Student: How can a nanobody grip a site where greasy side chains lie right beside acidic ones? The target is the type III secretion chaperone SycN from Desulfovibrionaceae.

Target sequence: MTPHEMLDALSRRTGAALSFNGDGLCRLRFDGRFIVDLEVADEEDAIWLYARLGPLPAGEPGRALMERMMRAHCLGRESGNTLFGLDGEELMAFARVAAAGAGEDTLFTALEDFLDVLAHWADELQQGRWPAP

Starting nanobody: QVQLQESGGGLVQPGGSLRLSCAASGFPIGFASMYWVRQAPEKGLEWVSTITYRGRYIYYKDSVKGRFTVSRDNAKNTLYLQMNSLKPEDAAQYYCATTGGIGDTEIYRGQGTQVTVSS

A model of the two together, with the target as the first chain:
Amino acid sequence: MTPHEMLDALSRRTGAALSFNGDGLCRLRFDGRFIVDLEVADEEDAIWLYARLGPLPAGEPGRALMERMMRAHCLGRESGNTLFGLDGEELMAFARVAAAGAGEDTLFTALEDFLDVLAHWADELQQGRWPAP
Amino acid sequence: QVQLQESGGGLVQPGGSLRLSCAASGFPIGFASMYWVRQAPEKGLEWVSTITYRGRYIYYKDSVKGRFTVSRDNAKNTLYLQMNSLKPEDAAQYYCATTGGIGDTEIYRGQGTQVTVSS
Repeated sequence: MTPHEMLDALSRRTGAALSFNGDGLCRLRFDGRFIVDLEVADEEDAIWLYARLGPLPAGEPGRALMERMMRAHCLGRESGNTLFGLDGEELMAFARVAAAGAGEDTLFTALEDFLDVLAHWADELQQGRWPAP
Repeated sequence: QVQLQESGGGLVQPGGSLRLSCAASGFPIGFASMYWVRQAPEKGLEWVSTITYRGRYIYYKDSVKGRFTVSRDNAKNTLYLQMNSLKPEDAAQYYCATTGGIGDTEIYRGQGTQVTVSS
């Protein structure tokens, strides 16, 4: 599939009218909480997923969290295909979804996995448990 | 239109078991964390369990941990709650809850299913 065909497949599966804007970006909001940007990589036959997790805590809590993230990221043991990074003091999550060999559900499944990782690390950052709605 | 429908409630004796189901329509549940909540008469809503998008992470209220098991089948768009070793304090109207699909900010609940625990 092409990246645009992958987004079309997602649109069909979800019933949402999804498209990339003029900058190759599609911004989605999940669970009323997570903003995930889908971006077409012109130089790659792929879609990138981006999300901001929040600011890194100051001091020892931040250091400890970075250590846990590095351990979880090692060989993808606890992060799967999700990559972590810092943009200034903001924690970021990324994932690359290849279009080569992609099927009808490839992007859908990648988003499900990415959201699982986001939910876990958002809890680690905020130490929050959700109240029920 | 987002709809949730719970089923599987009933009357059981203490120590008994029930399995609740929540059938979802109008959105793919794979894009939502799903919740079980309950309400006893004249009480507020009480959180019971949360399960993330593919079920990699699952959380329980302490009083049900070890007795209740939440699961989801995203292909069938269905959420489950297996309740074992039921106690009188578990008696309540049980609801599944979610924020729904992409871009949705509303909180949705079904009509609920009644769980009654008595001798």

Tutor: It must cover nonpolar surface while leaving charged groups with partners or water. Every structure and binding effect here is computed, not measured. Numbering is sequential along each chain, not an antibody scheme. Mutated residues belong to the binder, the partners they touch belong to the target, and the template is the best design so far.

Student: What about G to K at position 30 with Y to R at position 35? In CDR1, G30 grazes E112, and Y35 rests on W130 and P133.

Tutor: Predicted binding is reduced. No reliable pose emerges; a charge may suit that nonpolar patch poorly, but either mutation could be responsible.

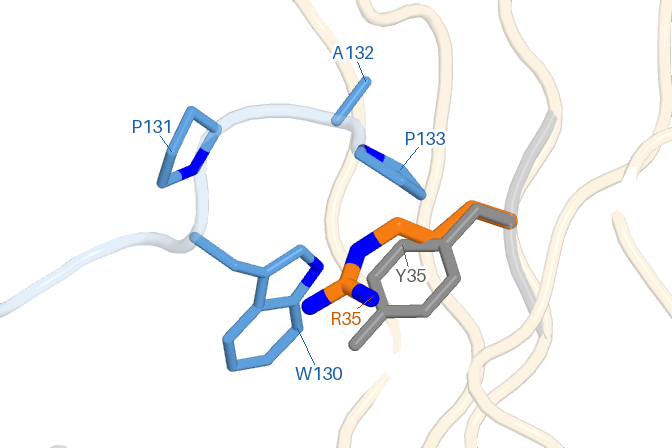
Y to R at position 35 is overlaid on the earlier pose, with the old side chain gray, the new orange, and target residues, including W130 and P133, blue. These views use one predicted model apiece and draw its polar contacts as dashes; the text follows the consensus of the predictions, so the two can differ.

Student: And F to N at position 31 with Y to L at position 35? Y35 touches that same patch, while F31 nestles among target L10, T14, F30, F108, L111 and E112.

Tutor: The pair is expected to reduce affinity. The pose is uncertain, though polar asparagine plausibly fits this greasy pocket badly.

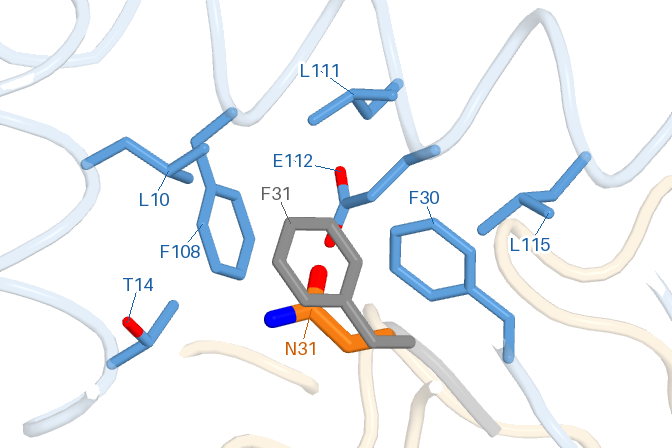
F to N at position 31 is overlaid on the earlier pose near target F30, F108 and L111.

Student: What of G to N at position 103, in CDR3? The glycine makes a backbone-to-backbone hydrogen bond with R29.

Tutor: Predicted binding is improved, and this becomes the template. N103 keeps that bond and adds another to the backbone of R29, probably securing the loop against the target's strand.

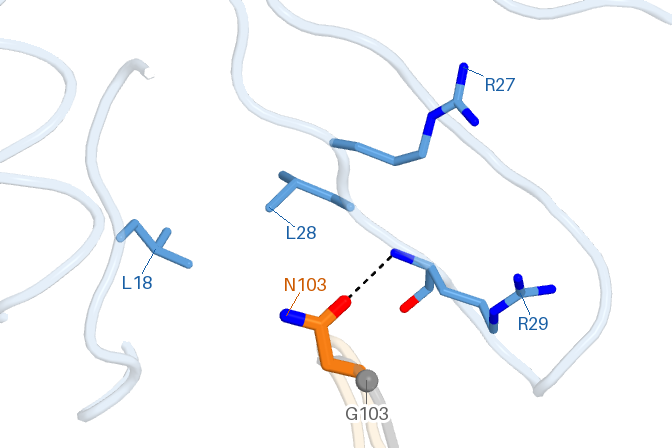
G to N at position 103 is shown beside target L28 and R29.

Student: Suppose we combine F to R at position 31, in the pocket, with N to E at position 103, which bonds to R29?

Tutor: Expected affinity falls sharply. There is no dependable pose, but burying arginine among hydrocarbons is a likely cost.

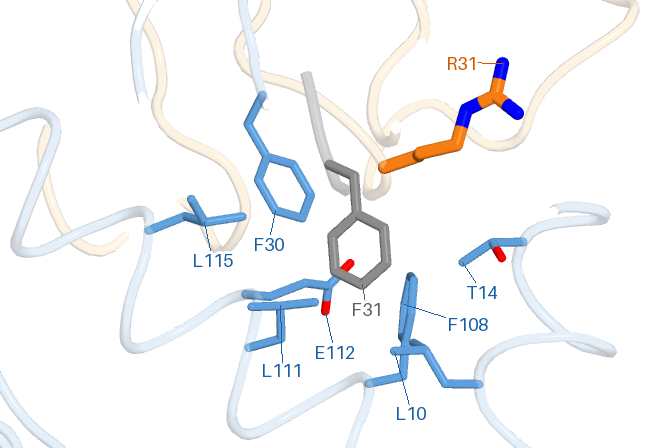
F to R at position 31 is shown among target F30, F108 and L115.

Student: How about F to H at position 31, again in the pocket, with Y to R at position 53? In CDR2, Y53 hydrogen-bonds to D31 and touches F34, L115, A119 and W130.

Tutor: Predicted binding is greatly reduced, with no clear placement. Both mutations bring polarity to largely nonpolar surroundings, which may explain it.

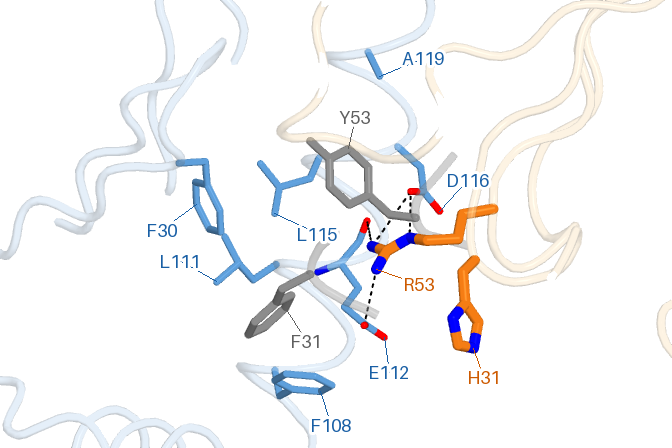
Y to R at position 53 and F to H at position 31 appear near target F108, L115 and A119.

Student: What about A to R at position 32 with S to F at position 33? A32 brushes D31, while S33 hydrogen-bonds to it and touches W130.

Tutor: Predicted binding is essentially unchanged, so the template stays. R32 finds no lasting partner. F33 lies against A119 and W130 but lacks the bonds to D31, so gains and losses may cancel.

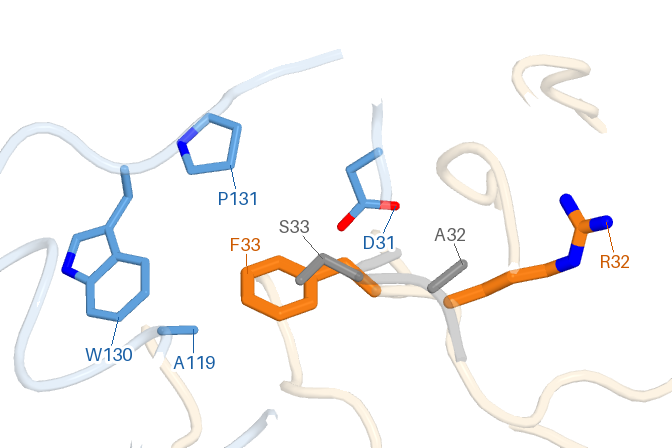
S to F at position 33 and A to R at position 32 appear with target D31, A119 and W130.

Student: And S to Y at position 33 alone, starting from those same contacts?

Tutor: This is expected to enhance affinity greatly, and it joins N103 in the template. Y33 keeps the backbone bond to D31 and leans on target D31, R33 and F34, while binder Y57 and Y59 reach D123. Adding packing while retaining that bond probably helps.

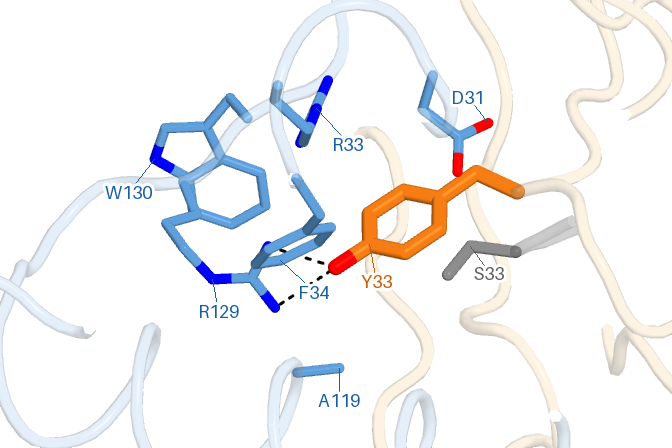
S to Y at position 33 is shown with target D31, R33 and F34.

Student: What does I to V at position 102 do? The isoleucine touches T14, L18, L28 and F30.

Tutor: Modelled affinity stays about level, and the template keeps isoleucine. Valine loses only L18, suggesting that contact matters little.

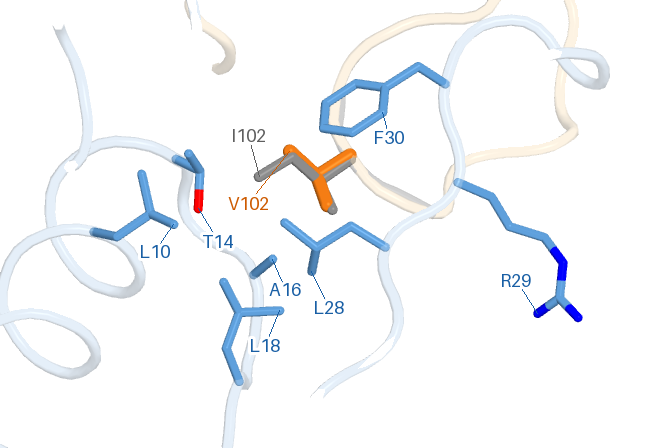
I to V at position 102 is shown near target T14, L18, L28 and F30.

Student: What about Y to R at position 53 by itself? The tyrosine now contacts D31, F34, L115 and A119.

Tutor: Predicted binding drops steeply. No trustworthy pose results; a long, charged chain may sit badly beside target F34 and L115.

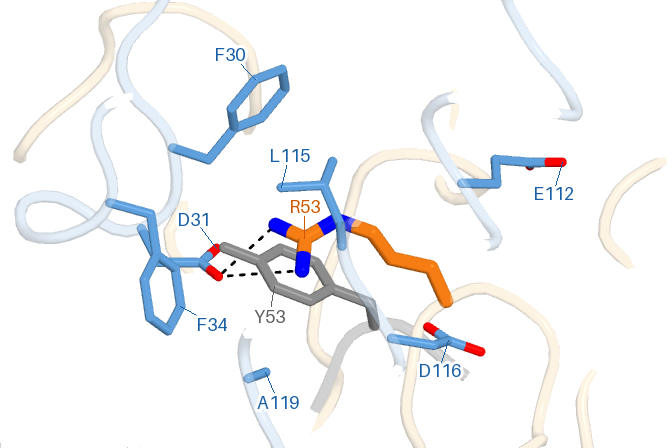
Y to R at position 53 is shown near target D31, F34 and L115.

Student: And Y to M at position 53, among the same neighbours?

Tutor: This too is expected to reduce affinity greatly, and its pose is unresolved. Methionine is neutral, so charge cannot be the whole explanation. Both replacements are flexible, so shape or rigidity may matter.

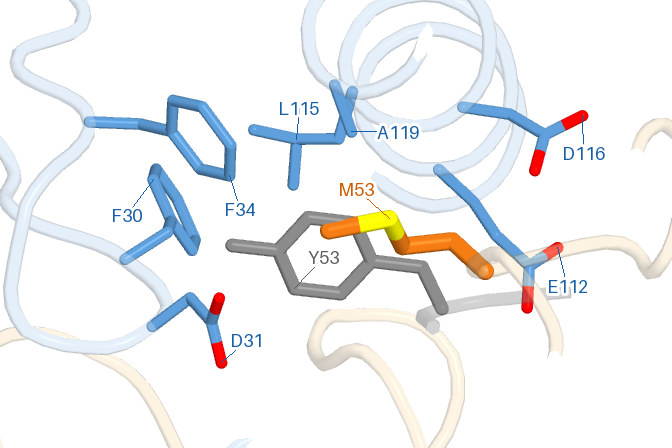
Y to M at position 53 is shown near target F34, L115 and A119.

Student: How does Y to K at position 33 fare, where the ring meets target D31, R33 and F34?

Tutor: Predicted binding is reduced. Lysine holds on to D31, but loses F34 and puts its positive charge near target R33, a likely repulsion.

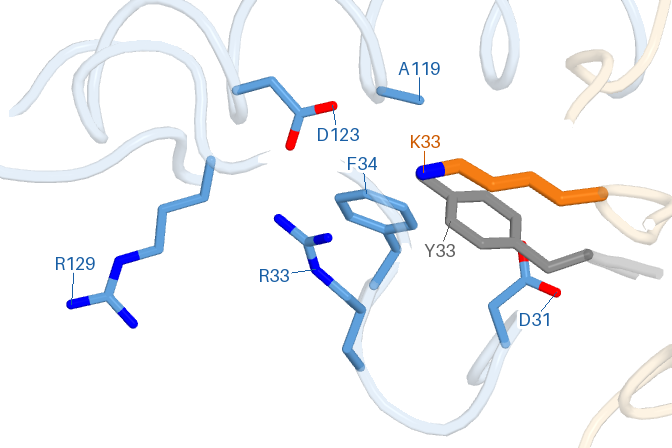
Y to K at position 33 is shown beside target D31, R33 and F34.

Student: What of T to F at position 50 with R to H at position 54? T50 skims P131; R54 forms salt bridges with E112 and D113 and touches D116.

Tutor: A large loss of affinity is predicted. F50 contacts W130 and P131, and H54 hydrogen-bonds to E112 and D116, but the salt bridges vanish and binder Y33 loses some packing. The missing charge may matter, though neither mutation is isolated.

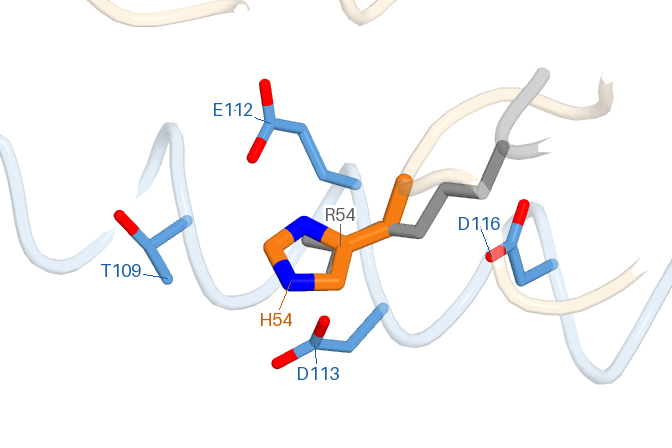
R to H at position 54 is shown with target E112, D113 and D116.

Student: And T to W at position 52 with Y to I at position 59? T52 has no stable partner here; Y59 hydrogen-bonds to D123 and touches W130.

Tutor: Predicted binding is much reduced. W52 reaches A119, H120 and D123, while I59 keeps W130 but loses the hydrogen bond. Crowding or that lost bond could outweigh the added packing.

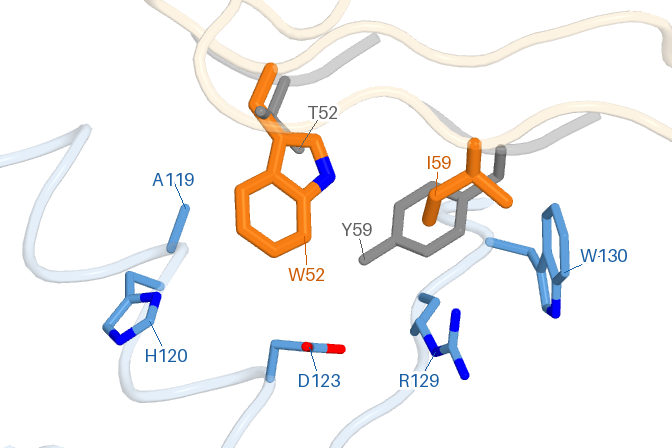
Y to I at position 59 and T to W at position 52 appear near target H120, D123 and W130.

Student: What about T to K at position 50, at the edge of P131, with I to W at position 107, which has no regular contact?

Tutor: Together they are expected to reduce affinity. W107 gains P131 and P133, while K50 only grazes W130. Binder Y33 loses target R33 and F34, which may contribute.

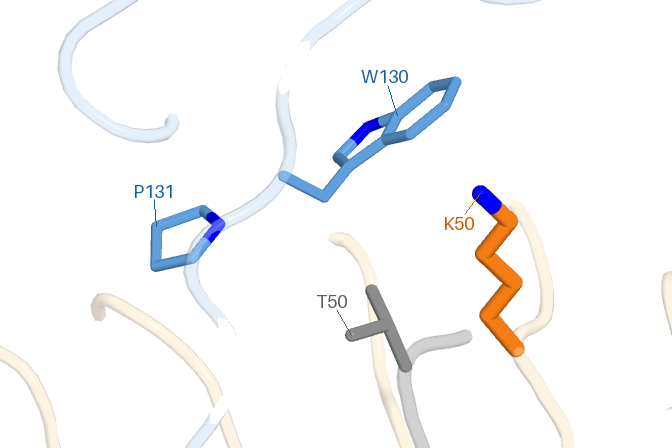
T to K at position 50 is shown beside target W130 and P131.

Student: What does N to E at position 103 do alone, given the asparagine's bonds to R29?

Tutor: Predicted binding is reduced. Yet E103 still bonds to R29 and also touches L28, so its contacts don't explain the loss.

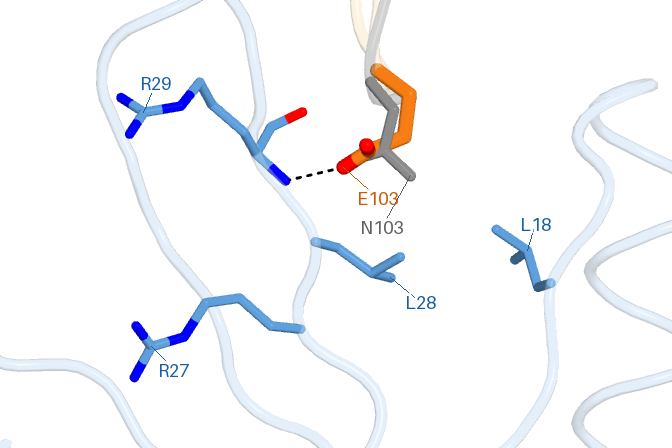
N to E at position 103 is shown beside target L28 and R29.

Student: And Y to F at position 35, which currently rests on P131?

Tutor: Expected affinity declines. F35 retains that contact, although binder Y33 loses target R33. The hydroxyl seems useful, but the contacts don't show why.

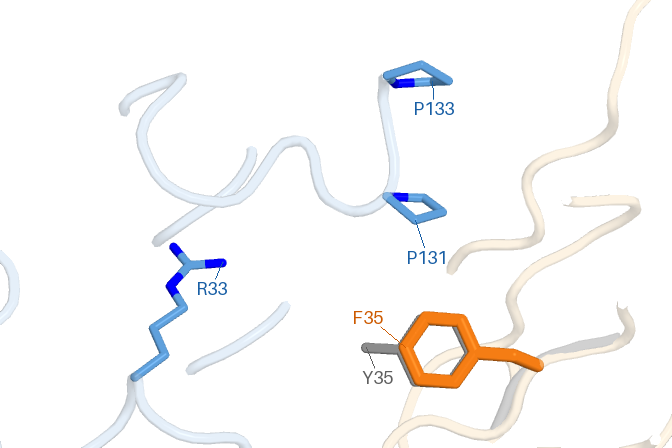
Y to F at position 35 is shown with target R33, P131 and P133.

Student: How about F to L at position 31 with Y to P at position 53? F31 occupies the greasy pocket; Y53 bonds to D31 and touches F34, L115 and A119.

Tutor: The pair is expected to enhance affinity and enters the template. L31 keeps F30, F108, L111, E112 and L115, while P53 touches only L115. Binder Y33 trades its bond to D31 for one to the backbone of L115, and binder Y35 now bonds to D31. Compact, rigid proline may permit this rearrangement, but neither mutation can be credited alone.

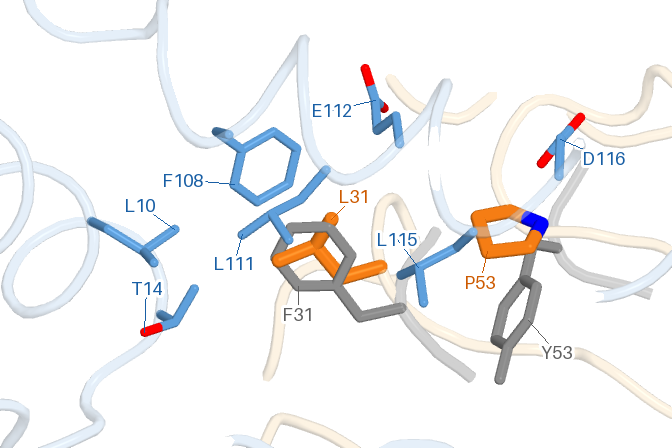
F to L at position 31 and Y to P at position 53 appear near target F108, L111 and L115.

Student: Which design is best overall?

Tutor: The one carrying L31, Y33, P53 and N103, whose predicted binding is greatly improved over the start: QVQLQESGGGLVQPGGSLRLSCAASGFPIGLAYMYWVRQAPEKGLEWVSTITPRGRYIYYKDSVKGRFTVSRDNAKNTLYLQMNSLKPEDAAQYYCATTGGINDTEIYRGQGTQVTVSS

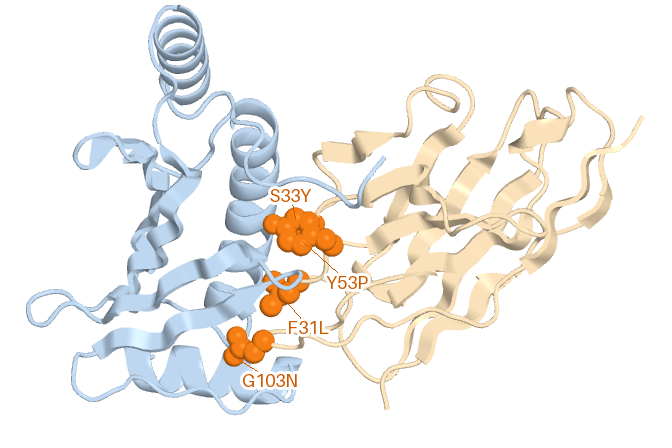
The whole complex shows the target pale blue, the binder pale orange, and side chains differing from the start as orange spheres.

Student: So what does this target want from a binder?

Tutor: The predictions favor nonpolar side chains at binder position 31, leucine or phenylalanine against target F30, F108 and L111, and at 102, isoleucine or valine against target L28. They favor tyrosines at 33 and 35, combining packing with hydrogen bonds around target D31, L115 and W130, and asparagine at 103 along the backbone of target R29. Position 53 suits tyrosine, or proline when accompanied by L31. Along the acidic helix, the best design keeps binder R54 and R56 for salt bridges, T52 against D116, and Y59 against D123.

They disfavor long, flexible chains at 53, lysine at 33, glutamate at 103 and removing the hydroxyl at 35. Less certainly, since these come from paired mutations, they also argue against polar residues at 31, bulk at 50 or 52, and losing the charge at 54.